# Designing an antibody Fv against a Stenotrophomonas head-tail connector protein

The target is the head-tail connector protein from Stenotrophomonas: MSIPTMMQAKSYLRLIDGDLDAVVILAISAAQAEMDAFIGGDTAALRWPADEDVPGDVTGAALLLLKLHFEESDPERAEQWRAIAQRLLFPYRVASGVKEA

Starting Fv (chains H: and L:, each numbered sequentially; unprefixed residues are the target's): VH: DVQLQESGPSLVKPSQTLSLTCSVTGDSISSDFWSWIRKFPGNRLEYMGYVYYKGTTVYNPSLKSRISITRDTSKNQYYLDLNSVTTEDTATYYCANDMRGYWGQGTLVTVSA VL: DIVLTQSPATLSVTPGNSVSLSCRASQSVGRRLHWYQQKSHESPRLLIKFISQSDSGIPSRFSGSGSGTDFTLSINSVETEDFGMYFCQQLGATSSTFGGGTKLEIK

Predicted structure:
Amino acid sequence: MSIPTMMQAKSYLRLIDGDLDAVVILAISAAQAEMDAFIGGDTAALRWPADEDVPGDVTGAALLLLKLHFEESDPERAEQWRAIAQRLLFPYRVASGVKEA
Amino acid sequence: DVQLQESGPSLVKPSQTLSLTCSVTGDSISSDFWSWIRKFPGNRLEYMGYVYYKGTTVYNPSLKSRISITRDTSKNQYYLDLNSVTTEDTATYYCANDMRGYWGQGTLVTVSA
Amino acid sequence: DIVLTQSPATLSVTPGNSVSLSCRASQSVGRRLHWYQQKSHESPRLLIKFISQSDSGIPSRFSGSGSGTDFTLSINSVETEDFGMYFCQQLGATSSTFGGGTKLEIK
């Protein structure tokens, strides 16, 4: 299962039909890759294999990253959303407190 | 042995800009979250905002029109500017890396005519 | 805004006894909750990070627990050096909020 799930992603983006499903799938994949690169160690899907086990702040961060990859945003706003997502993910980083350049 | 130290004026007149410097040793400010937090008389704490790597800033919405946080990575310093201050801005100002729990000693800034 | 409500506001205790301090969030904060001690004229001292992780050098008598919206700082066998203010912080994505504090004082 993906984080976010297809259902969560479409609900967050307020999409009712399937016209943009292919774009959403690609945005989910990009959001997952970015999240997994930030947290390090095992991927989020391996850490939380069941949807009900995913912490709410992980889902929230994944949805922000999804929106970032689904929509075209100006670079400054995109970096703010990324900072917000990474602050949510910080407790889950391998060896909490490791810095990224 | 990360240390943060605030510096700047202790008295600022209403309508002026409050400007503070945080000097950081033992760690680089080029990455991670570097914050400003203030404590009002009566012990209420308010988070003001942070600067993140690449200089990205995120501010408390209640201050967004008046606050600016900037940094100089070559000096390992980051800064607070709070515009158009009033007596309600009197507080002890802390710089902090709150995700890691590093706080400066705090500096009292009084806003008075 | 996430509101953190700490109770009790003041807790009187005889040294040697154990106490529990409460922090309740108005909505879930995940694991993003810290506990601090602050004595008069000092900067906040991090005790417990991310609900339950003791910071380096913190005595083992301090522990944190909880999840979701309800969090507890426990102090086993309170010592005289433990008196002071205790507060919780939720580390929000765009902003943080702090509890109003619990004053721990000698009975």

All structures and binding outcomes here come from computed predictions, not measurements.

## Round 1

What does H:p.Asp32Trp/H:p.Asp98Tyr do to the starting design?

Result: Predicted affinity is far lower. H:Asp32 originally forms a salt bridge with target Lys99, and H:Asp98 with Arg87. Neutral aromatics cannot replace these charge pairs, which may explain the loss, but the variant cannot be placed reliably. The start remains the incumbent, the best design so far.

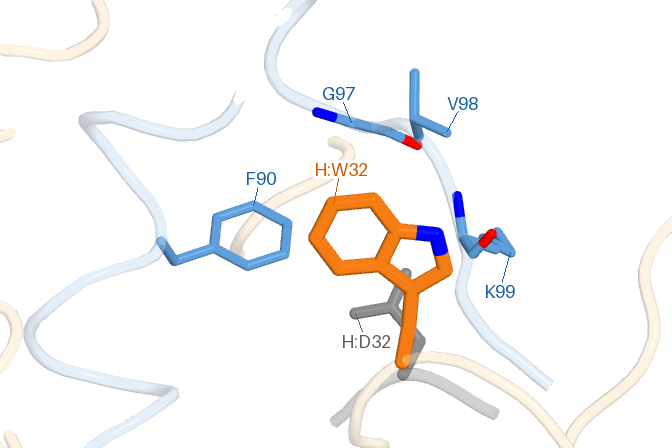
H:p.Asp32Trp overlaid on the earlier pose near Phe90 and Lys99, with the old side chain gray, the new one orange and target residues blue. Throughout, dashed lines are the polar contacts of just the one model drawn; only those that persist from model to model count as bonds in the text.

## Round 2

How does H:p.Asp27Tyr/H:p.Asp98Lys/L:p.Phe50Asp/L:p.Gly92Glu fare?

Result: It scores far below the incumbent, with no dependable pose. Lysine puts a positive charge where H:Asp98 pairs with Arg87, and aspartate replaces the L:Phe50 ring lying against Phe90 and Pro91. Both seem poor matches. L:Gly92, whose backbone hydrogen-bonds to Arg87, may also matter, while H:Asp27 only grazes Lys99.

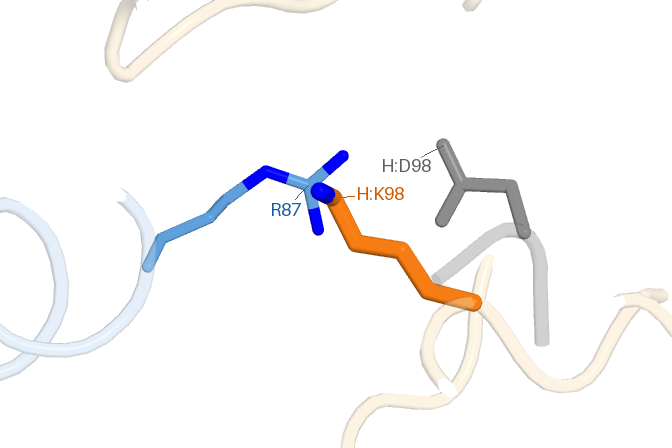
H:p.Asp98Lys overlaid on the earlier pose beside target Arg87.

## Round 3

What follows from H:p.Ser31Gly/H:p.Asp32Asn in CDR-H1?

Result: The pair is predicted to weaken binding. H:Ser31 hardly reaches Lys99, whereas H:Asp32 forms a salt bridge with it. Asparagine removes the charge and glycine may loosen the loop, though the variant's placement is too uncertain to confirm either explanation.

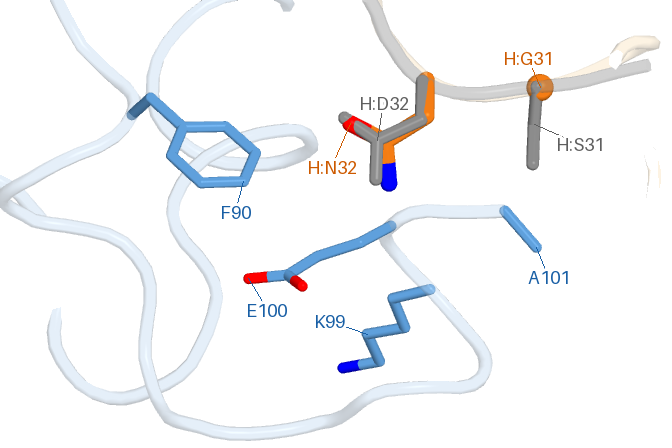
H:p.Ser31Gly/H:p.Asp32Asn with target Phe90, Lys99 and Glu100.

## Round 4

How does L:p.Gly30Leu/L:p.Phe50Lys compare with the incumbent?

Result: Predicted affinity is lower. L:Leu30 gains packing against Pro55, but L:Lys50 only brushes Pro91, where phenylalanine covers both Phe90 and Pro91. H:Arg100 also loses its hydrogen bond to the Gly97 backbone. Uncovering the nonpolar patch probably outweighs the new packing.

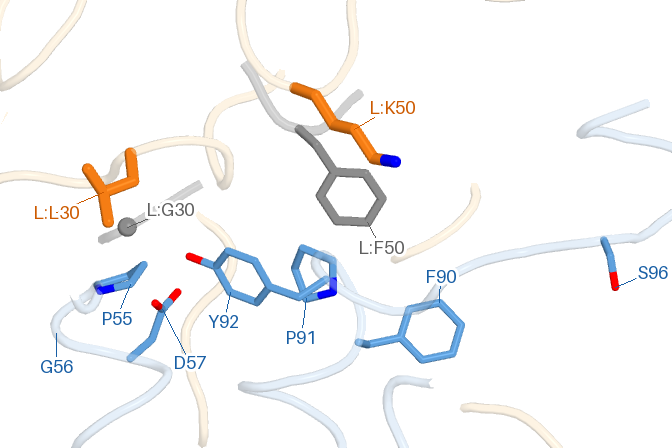
L:p.Gly30Leu/L:p.Phe50Lys with target Pro55, Phe90 and Pro91.

## Round 5

What is the effect of H:p.Tyr50Asp/H:p.Arg100Val/L:p.Arg31Ile/L:p.Ala93Trp?

Result: The set is predicted to be severely damaging. In the incumbent, H:Tyr50 rests against Arg87, H:Arg100 against Gly97 and Lys99, L:Arg31 against Tyr92, and L:Ala93 against Leu88. Lost packing or crowding by tryptophan could be responsible, but no trustworthy pose emerges to distinguish them.

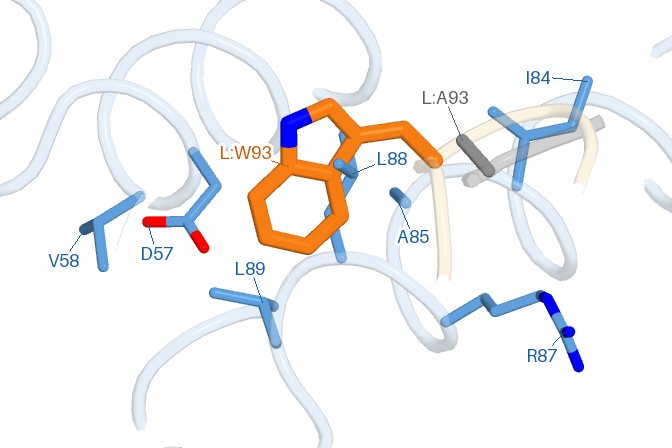
L:p.Ala93Trp overlaid on the earlier pose near target Ile84, Arg87 and Leu88.

## Round 6

What happens with L:p.Gly30Tyr/L:p.Gln53Glu?

Result: Predicted affinity is higher, and both edits are carried forward. In CDR-L1, L:Gly30 scarcely meets Asp57, while tyrosine packs against Gly56 and Asp57. Position L:53 makes no lasting target contact before or after. The ring's added surface is therefore the likelier cause, although neither edit is tested alone.

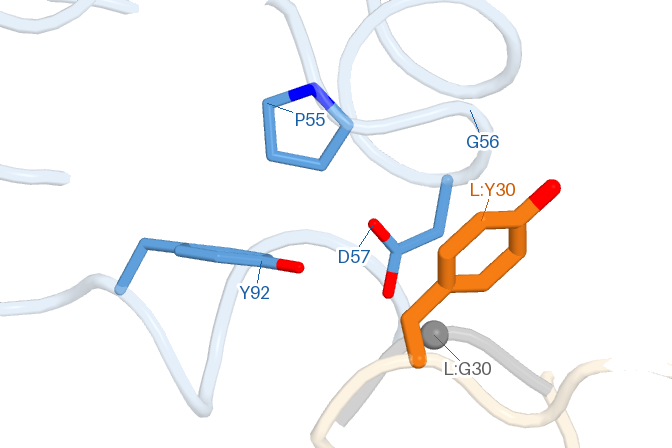
L:p.Gly30Tyr with target Gly56 and Asp57.

## Round 7

Where does H:p.Thr56Leu/H:p.Arg100Tyr/L:p.Tyr30Asn/L:p.Ser95Thr stand?

Result: It scores below the new incumbent. H:Tyr100 replaces an arginine close to the like-charged Arg93 and hydrogen-bonds to that residue. H:Leu56 adds a backbone hydrogen bond to Glu79, and L:Thr95 grazes Arg87. However, L:Asn30 bonds to Asp57 without covering Gly56, and both the H:Asp98 salt bridge to Arg87 and the H:Thr57 backbone bond to Gln80 disappear. These losses may outweigh the gains, which include salt bridges to Lys99.

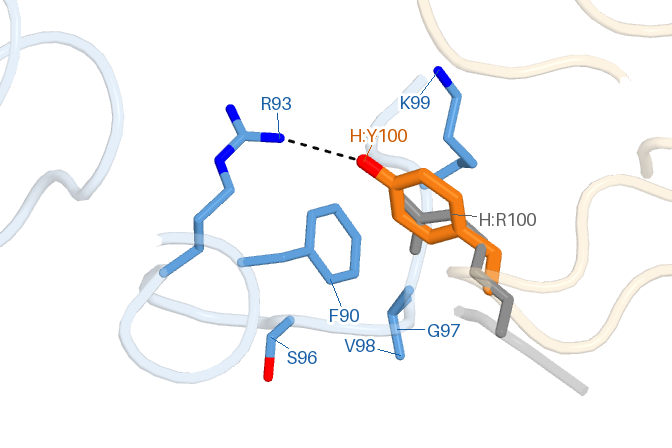
H:p.Arg100Tyr with target Phe90, Arg93 and Lys99.

## Round 8

What does H:p.Met99Ala/L:p.Tyr30Asn change?

Result: It is predicted to impair binding greatly. H:Met99 in CDR-H3 spans Arg87 and Phe90, but the short alanine reaches only Phe90, and L:Ser96 loses its hydrogen bond to Arg87. L:Asn30 again keeps Asp57 and gives up Gly56. Poorer enclosure of Arg87 plausibly adds to the cost of removing the tyrosine.

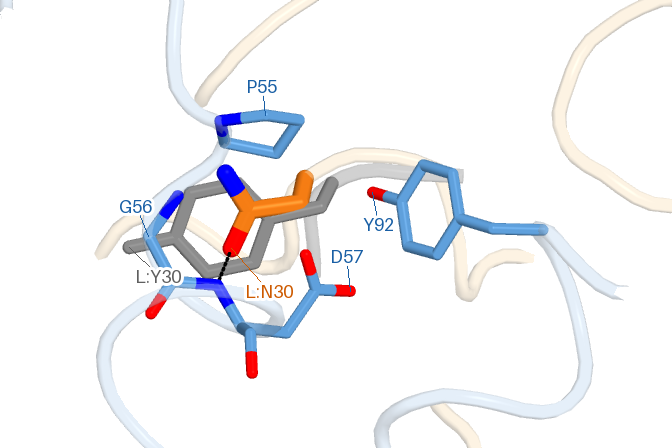
L:p.Tyr30Asn with target Gly56 and Asp57.

## Round 9

How does the design respond to H:p.Asp27Val/L:p.Arg31Asp?

Result: Predicted affinity is much lower, and the binding geometry is unresolved. H:Asp27 has only a glancing contact with Ala101, whereas L:Arg31 packs against Tyr92 and hydrogen-bonds to the Pro91 backbone. A short aspartate probably cannot do either, and nearby Asp57 may repel it.

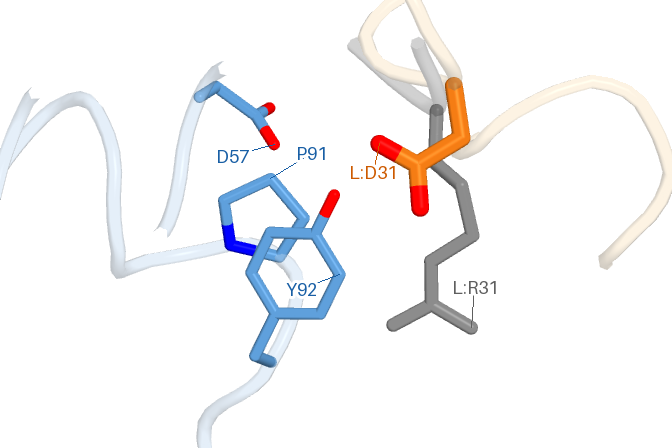
L:p.Arg31Asp overlaid on the earlier pose near target Asp57, Pro91 and Tyr92.

## Round 10

What comes of H:p.Tyr50Arg/L:p.Phe50Ile/L:p.Thr94Ala/L:p.Ser96Met?

Result: The variant scores far below the incumbent and has no reliable placement. Arginine brings like charge to where H:Tyr50 meets Arg87, and methionine is unlikely to keep the L:Ser96 hydrogen bond to that residue. The other edits may reduce the packing that L:Phe50 provides at Pro91 and L:Thr94 at Ile84.

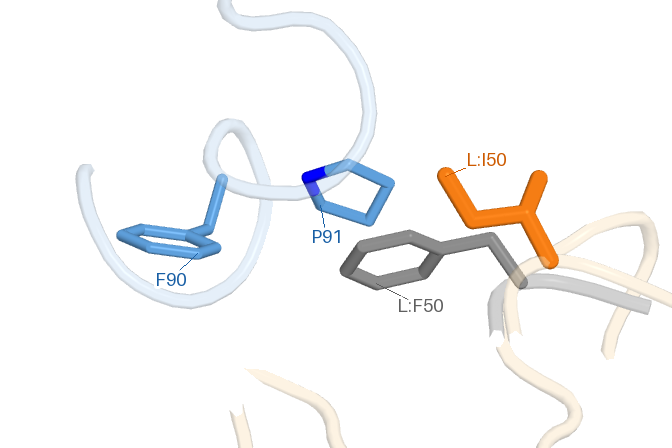
L:p.Phe50Ile overlaid on the earlier pose beside target Phe90 and Pro91.

## Round 11

How does H:p.Tyr52Phe/L:p.Arg31Pro/L:p.Phe50Val/L:p.Leu91Phe perform?

Result: These edits are predicted to weaken binding. H:Phe52 still lies against Ala83 and Gln86 but lacks the hydroxyl to bond with Gln86. L:Pro31 and L:Val50 contact Pro91, and L:Phe91 adds packing on Phe90 and Pro91. Yet the L:Arg31 hydrogen bond is gone, as is the H:Asp98 salt bridge. Nonpolar contact apparently fails to repay the lost polar pairings.

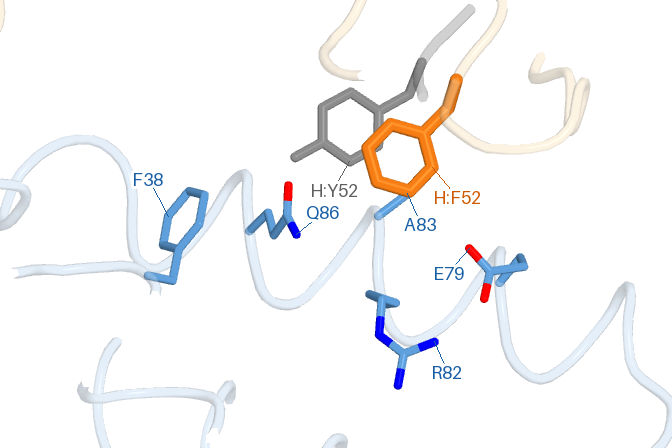
H:p.Tyr52Phe with target Arg82, Ala83 and Gln86.

## Round 12

What does H:p.Asp27Gly/H:p.Phe33Leu do in CDR-H1?

Result: The pair is predicted to be highly damaging. H:Asp27 is peripheral, but H:Phe33 packs against Arg87. A flat ring may suit arginine's planar, charged group better than branched leucine does, though the variant yields no credible pose to inspect.

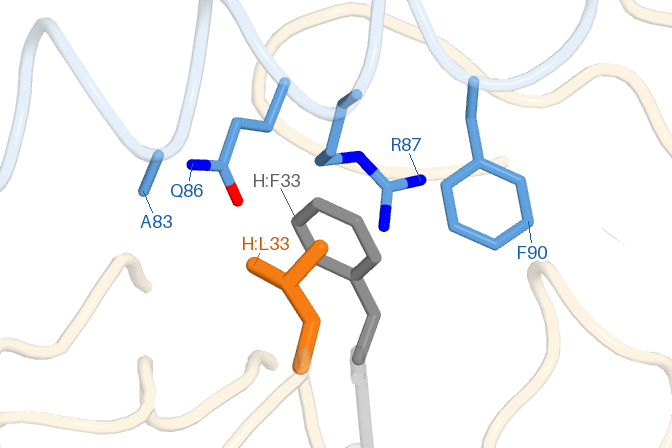
H:p.Phe33Leu with target Gln86, Arg87 and Phe90.

## Round 13

How does H:p.Tyr102Phe/L:p.Arg31Tyr/L:p.Arg32Gly/L:p.Gly92Asp fare?

Result: Predicted affinity is far lower, and the new contacts are uncertain. Glycine deletes the L:Arg32 side chain, which pairs with Asp57 and lies along Leu88 and Pro91, so it is a likely contributor. The hydrogen bonds from L:Arg31 to Pro91 and L:Gly92 to Arg87 are also at risk. H:Tyr102 has no persistent target contact.

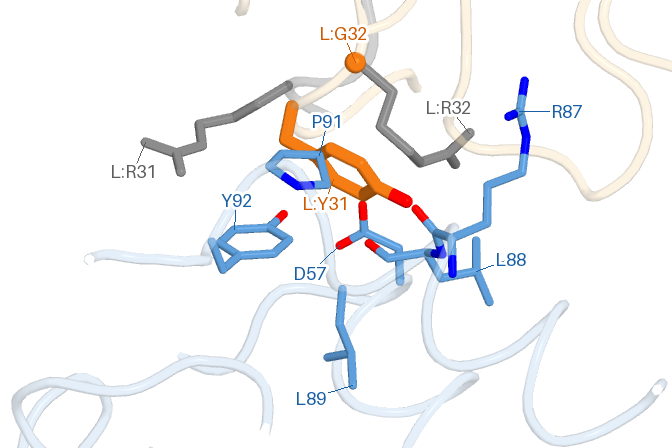
L:p.Arg31Tyr/L:p.Arg32Gly overlaid on the earlier pose near target Asp57, Leu88, Pro91 and Tyr92.

## Round 14

What is the effect of L:p.Asp55Glu/L:p.Thr94Ile?

Result: The pair is predicted to strengthen binding and joins the incumbent. Position L:94 in CDR-L3 packs against Ile84 before and after, while L:55 has no steady partner. No new contact explains the gain, but a wholly nonpolar side chain plausibly matches Ile84 better than threonine does.

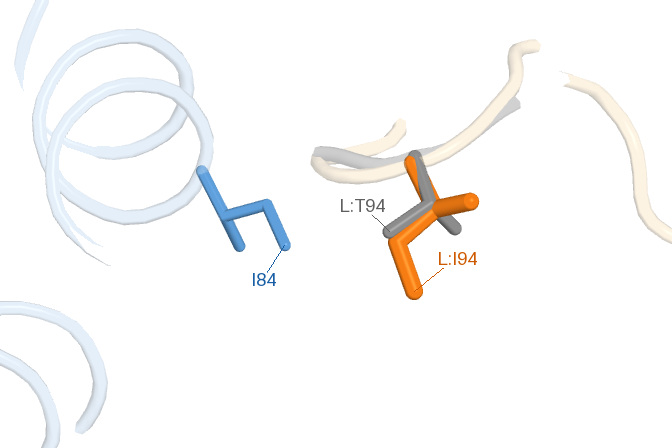
L:p.Thr94Ile with target Ile84.

## Round 15

What follows from H:p.Tyr53Arg/H:p.Thr56Val/H:p.Val58Phe/L:p.Ala93Pro?

Result: The variant scores above the incumbent, and all four edits are kept. In CDR-H2, H:Arg53 forms a salt bridge with Glu79 where tyrosine has no stable contact, and H:Val56 retains packing on Glu79 and Gln80. H:Phe58 covers Gln80 and Ile84, where valine only skims Ile84. L:Pro93 keeps Leu88 and adds Ile84. Together, these gains seem to outweigh the lost hydrogen bonds from H:Thr57 to Gln80 and L:Ser96 to Arg87.

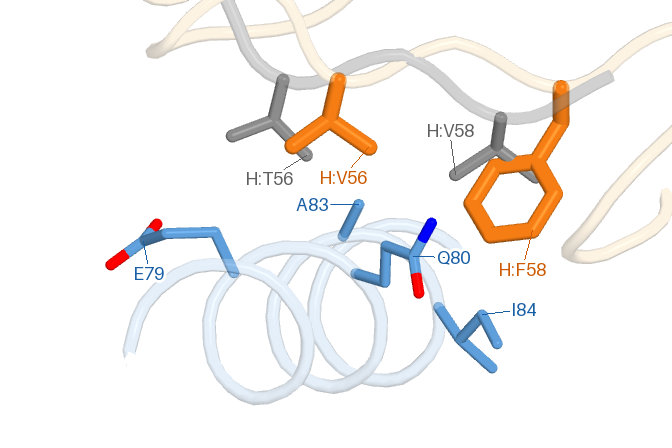
H:p.Thr56Val/H:p.Val58Phe with target Glu79, Gln80 and Ile84.

## Round 16

What happens with H:p.Tyr50Ser/H:p.Tyr52Val?

Result: Predicted affinity is much lower. H:Ser50 barely reaches Arg87, against which the tyrosine packs. H:Val52 just brushes Ala83 and loses the packing and hydrogen bond at Gln86. The H:Asp98 salt bridge also disappears, suggesting that the large rings help hold the surrounding interface in position.

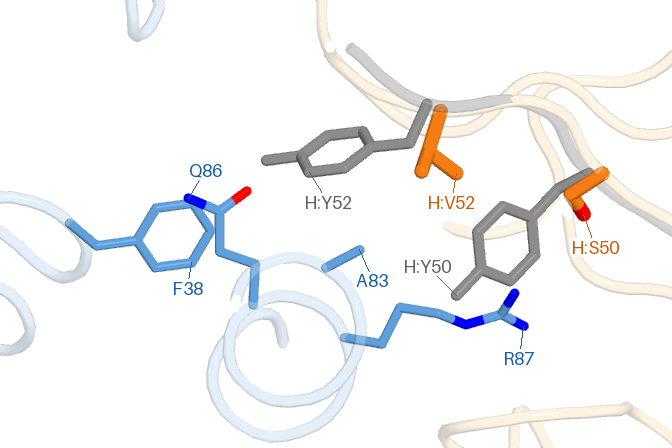
H:p.Tyr50Ser/H:p.Tyr52Val with target Ala83, Gln86 and Arg87.

## Round 17

How does H:p.Arg53Glu/H:p.Phe58Leu compare with the incumbent?

Result: It is predicted to impair binding. Reversing the charge at H:53 removes the salt bridge to Glu79, and H:Leu58 makes only slight contact where phenylalanine covers Gln80 and Ile84. The H:Thr57 backbone bond to Gln80 returns but apparently does not compensate. Either edit could account for the decline.

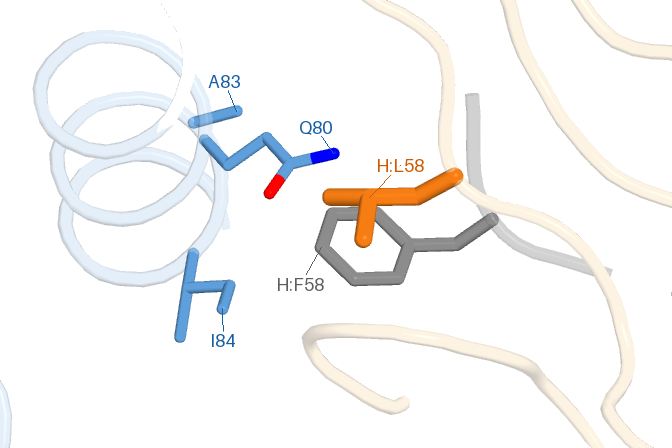
H:p.Phe58Leu with target Gln80, Ala83 and Ile84.

## Round 18

What does H:p.Phe33Leu/H:p.Phe58Tyr change?

Result: The pair is predicted to weaken binding sharply. H:Leu33 still packs against Arg87, but the H:Asp98 salt bridge is lost. H:Tyr58 no longer holds Gln80 or Ile84, and L:Pro93 also leaves Ile84. The added hydroxyl may fit poorly, although H:Leu33 also features in the large drop of round 12.

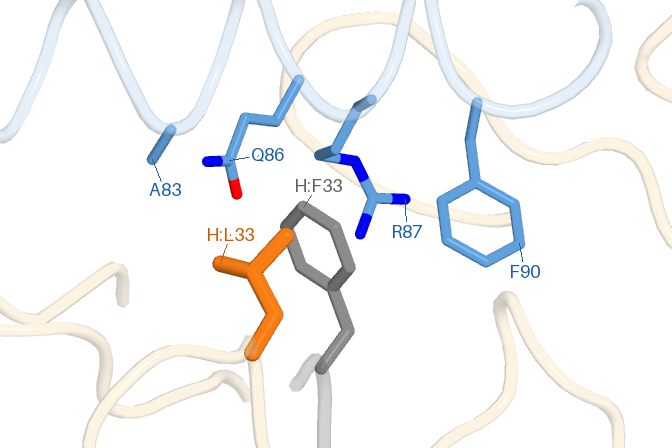
H:p.Phe33Leu with target Ala83, Gln86 and Arg87.

## The best design

The incumbent from round 15 is the overall best, with predicted affinity far higher than the start. It carries H:p.Tyr53Arg/H:p.Thr56Val/H:p.Val58Phe and L:p.Gly30Tyr/L:p.Gln53Glu/L:p.Asp55Glu/L:p.Ala93Pro/L:p.Thr94Ile.

Final sequence: VH: DVQLQESGPSLVKPSQTLSLTCSVTGDSISSDFWSWIRKFPGNRLEYMGYVYRKGVTFYNPSLKSRISITRDTSKNQYYLDLNSVTTEDTATYYCANDMRGYWGQGTLVTVSA VL: DIVLTQSPATLSVTPGNSVSLSCRASQSVYRRLHWYQQKSHESPRLLIKFISESESGIPSRFSGSGSGTDFTLSINSVETEDFGMYFCQQLGPISSTFGGGTKLEIK

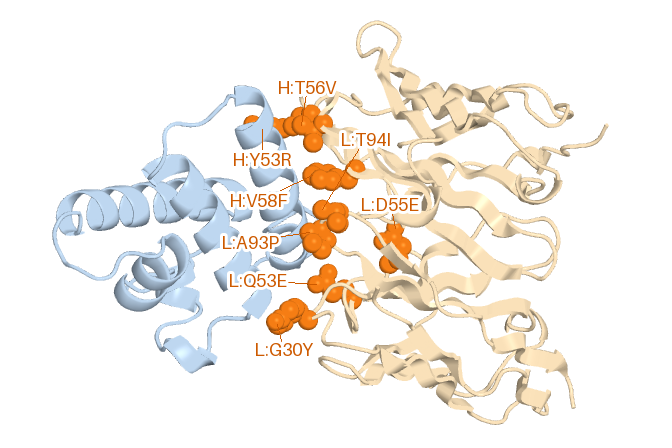
The final complex, with the target pale blue, the binder pale orange and side chains that differ from the start as orange spheres.

## What this target wants from a binder

Every round combines edits, so preferences at single positions are inferences. The predictions favor enclosing target Arg87 with an acidic partner at H:98, aromatic rings at H:33 and H:50, methionine at H:99 and a backbone hydrogen bond from L:Gly92.

Along the same helical stretch, they favor a positive charge at H:53 for Glu79 and tyrosine at H:52 for Gln86, with nonpolar H:Phe58, L:Pro93 and L:Ile94 around Ile84. Elsewhere, the preferred light chain sets L:Phe50 against Phe90 and Pro91, L:Tyr30 against Gly56 and Asp57, and L:Arg31 against Tyr92, while L:Arg32 pairs with Asp57.

The predictions disfavor shrinking the contacting aromatics, adding positive charge beside Arg87, and putting charged residues at L:50. Extra contacts elsewhere appear to be a poor trade for the salt bridge between H:Asp98 and Arg87, since every variant that loses it scores below its incumbent.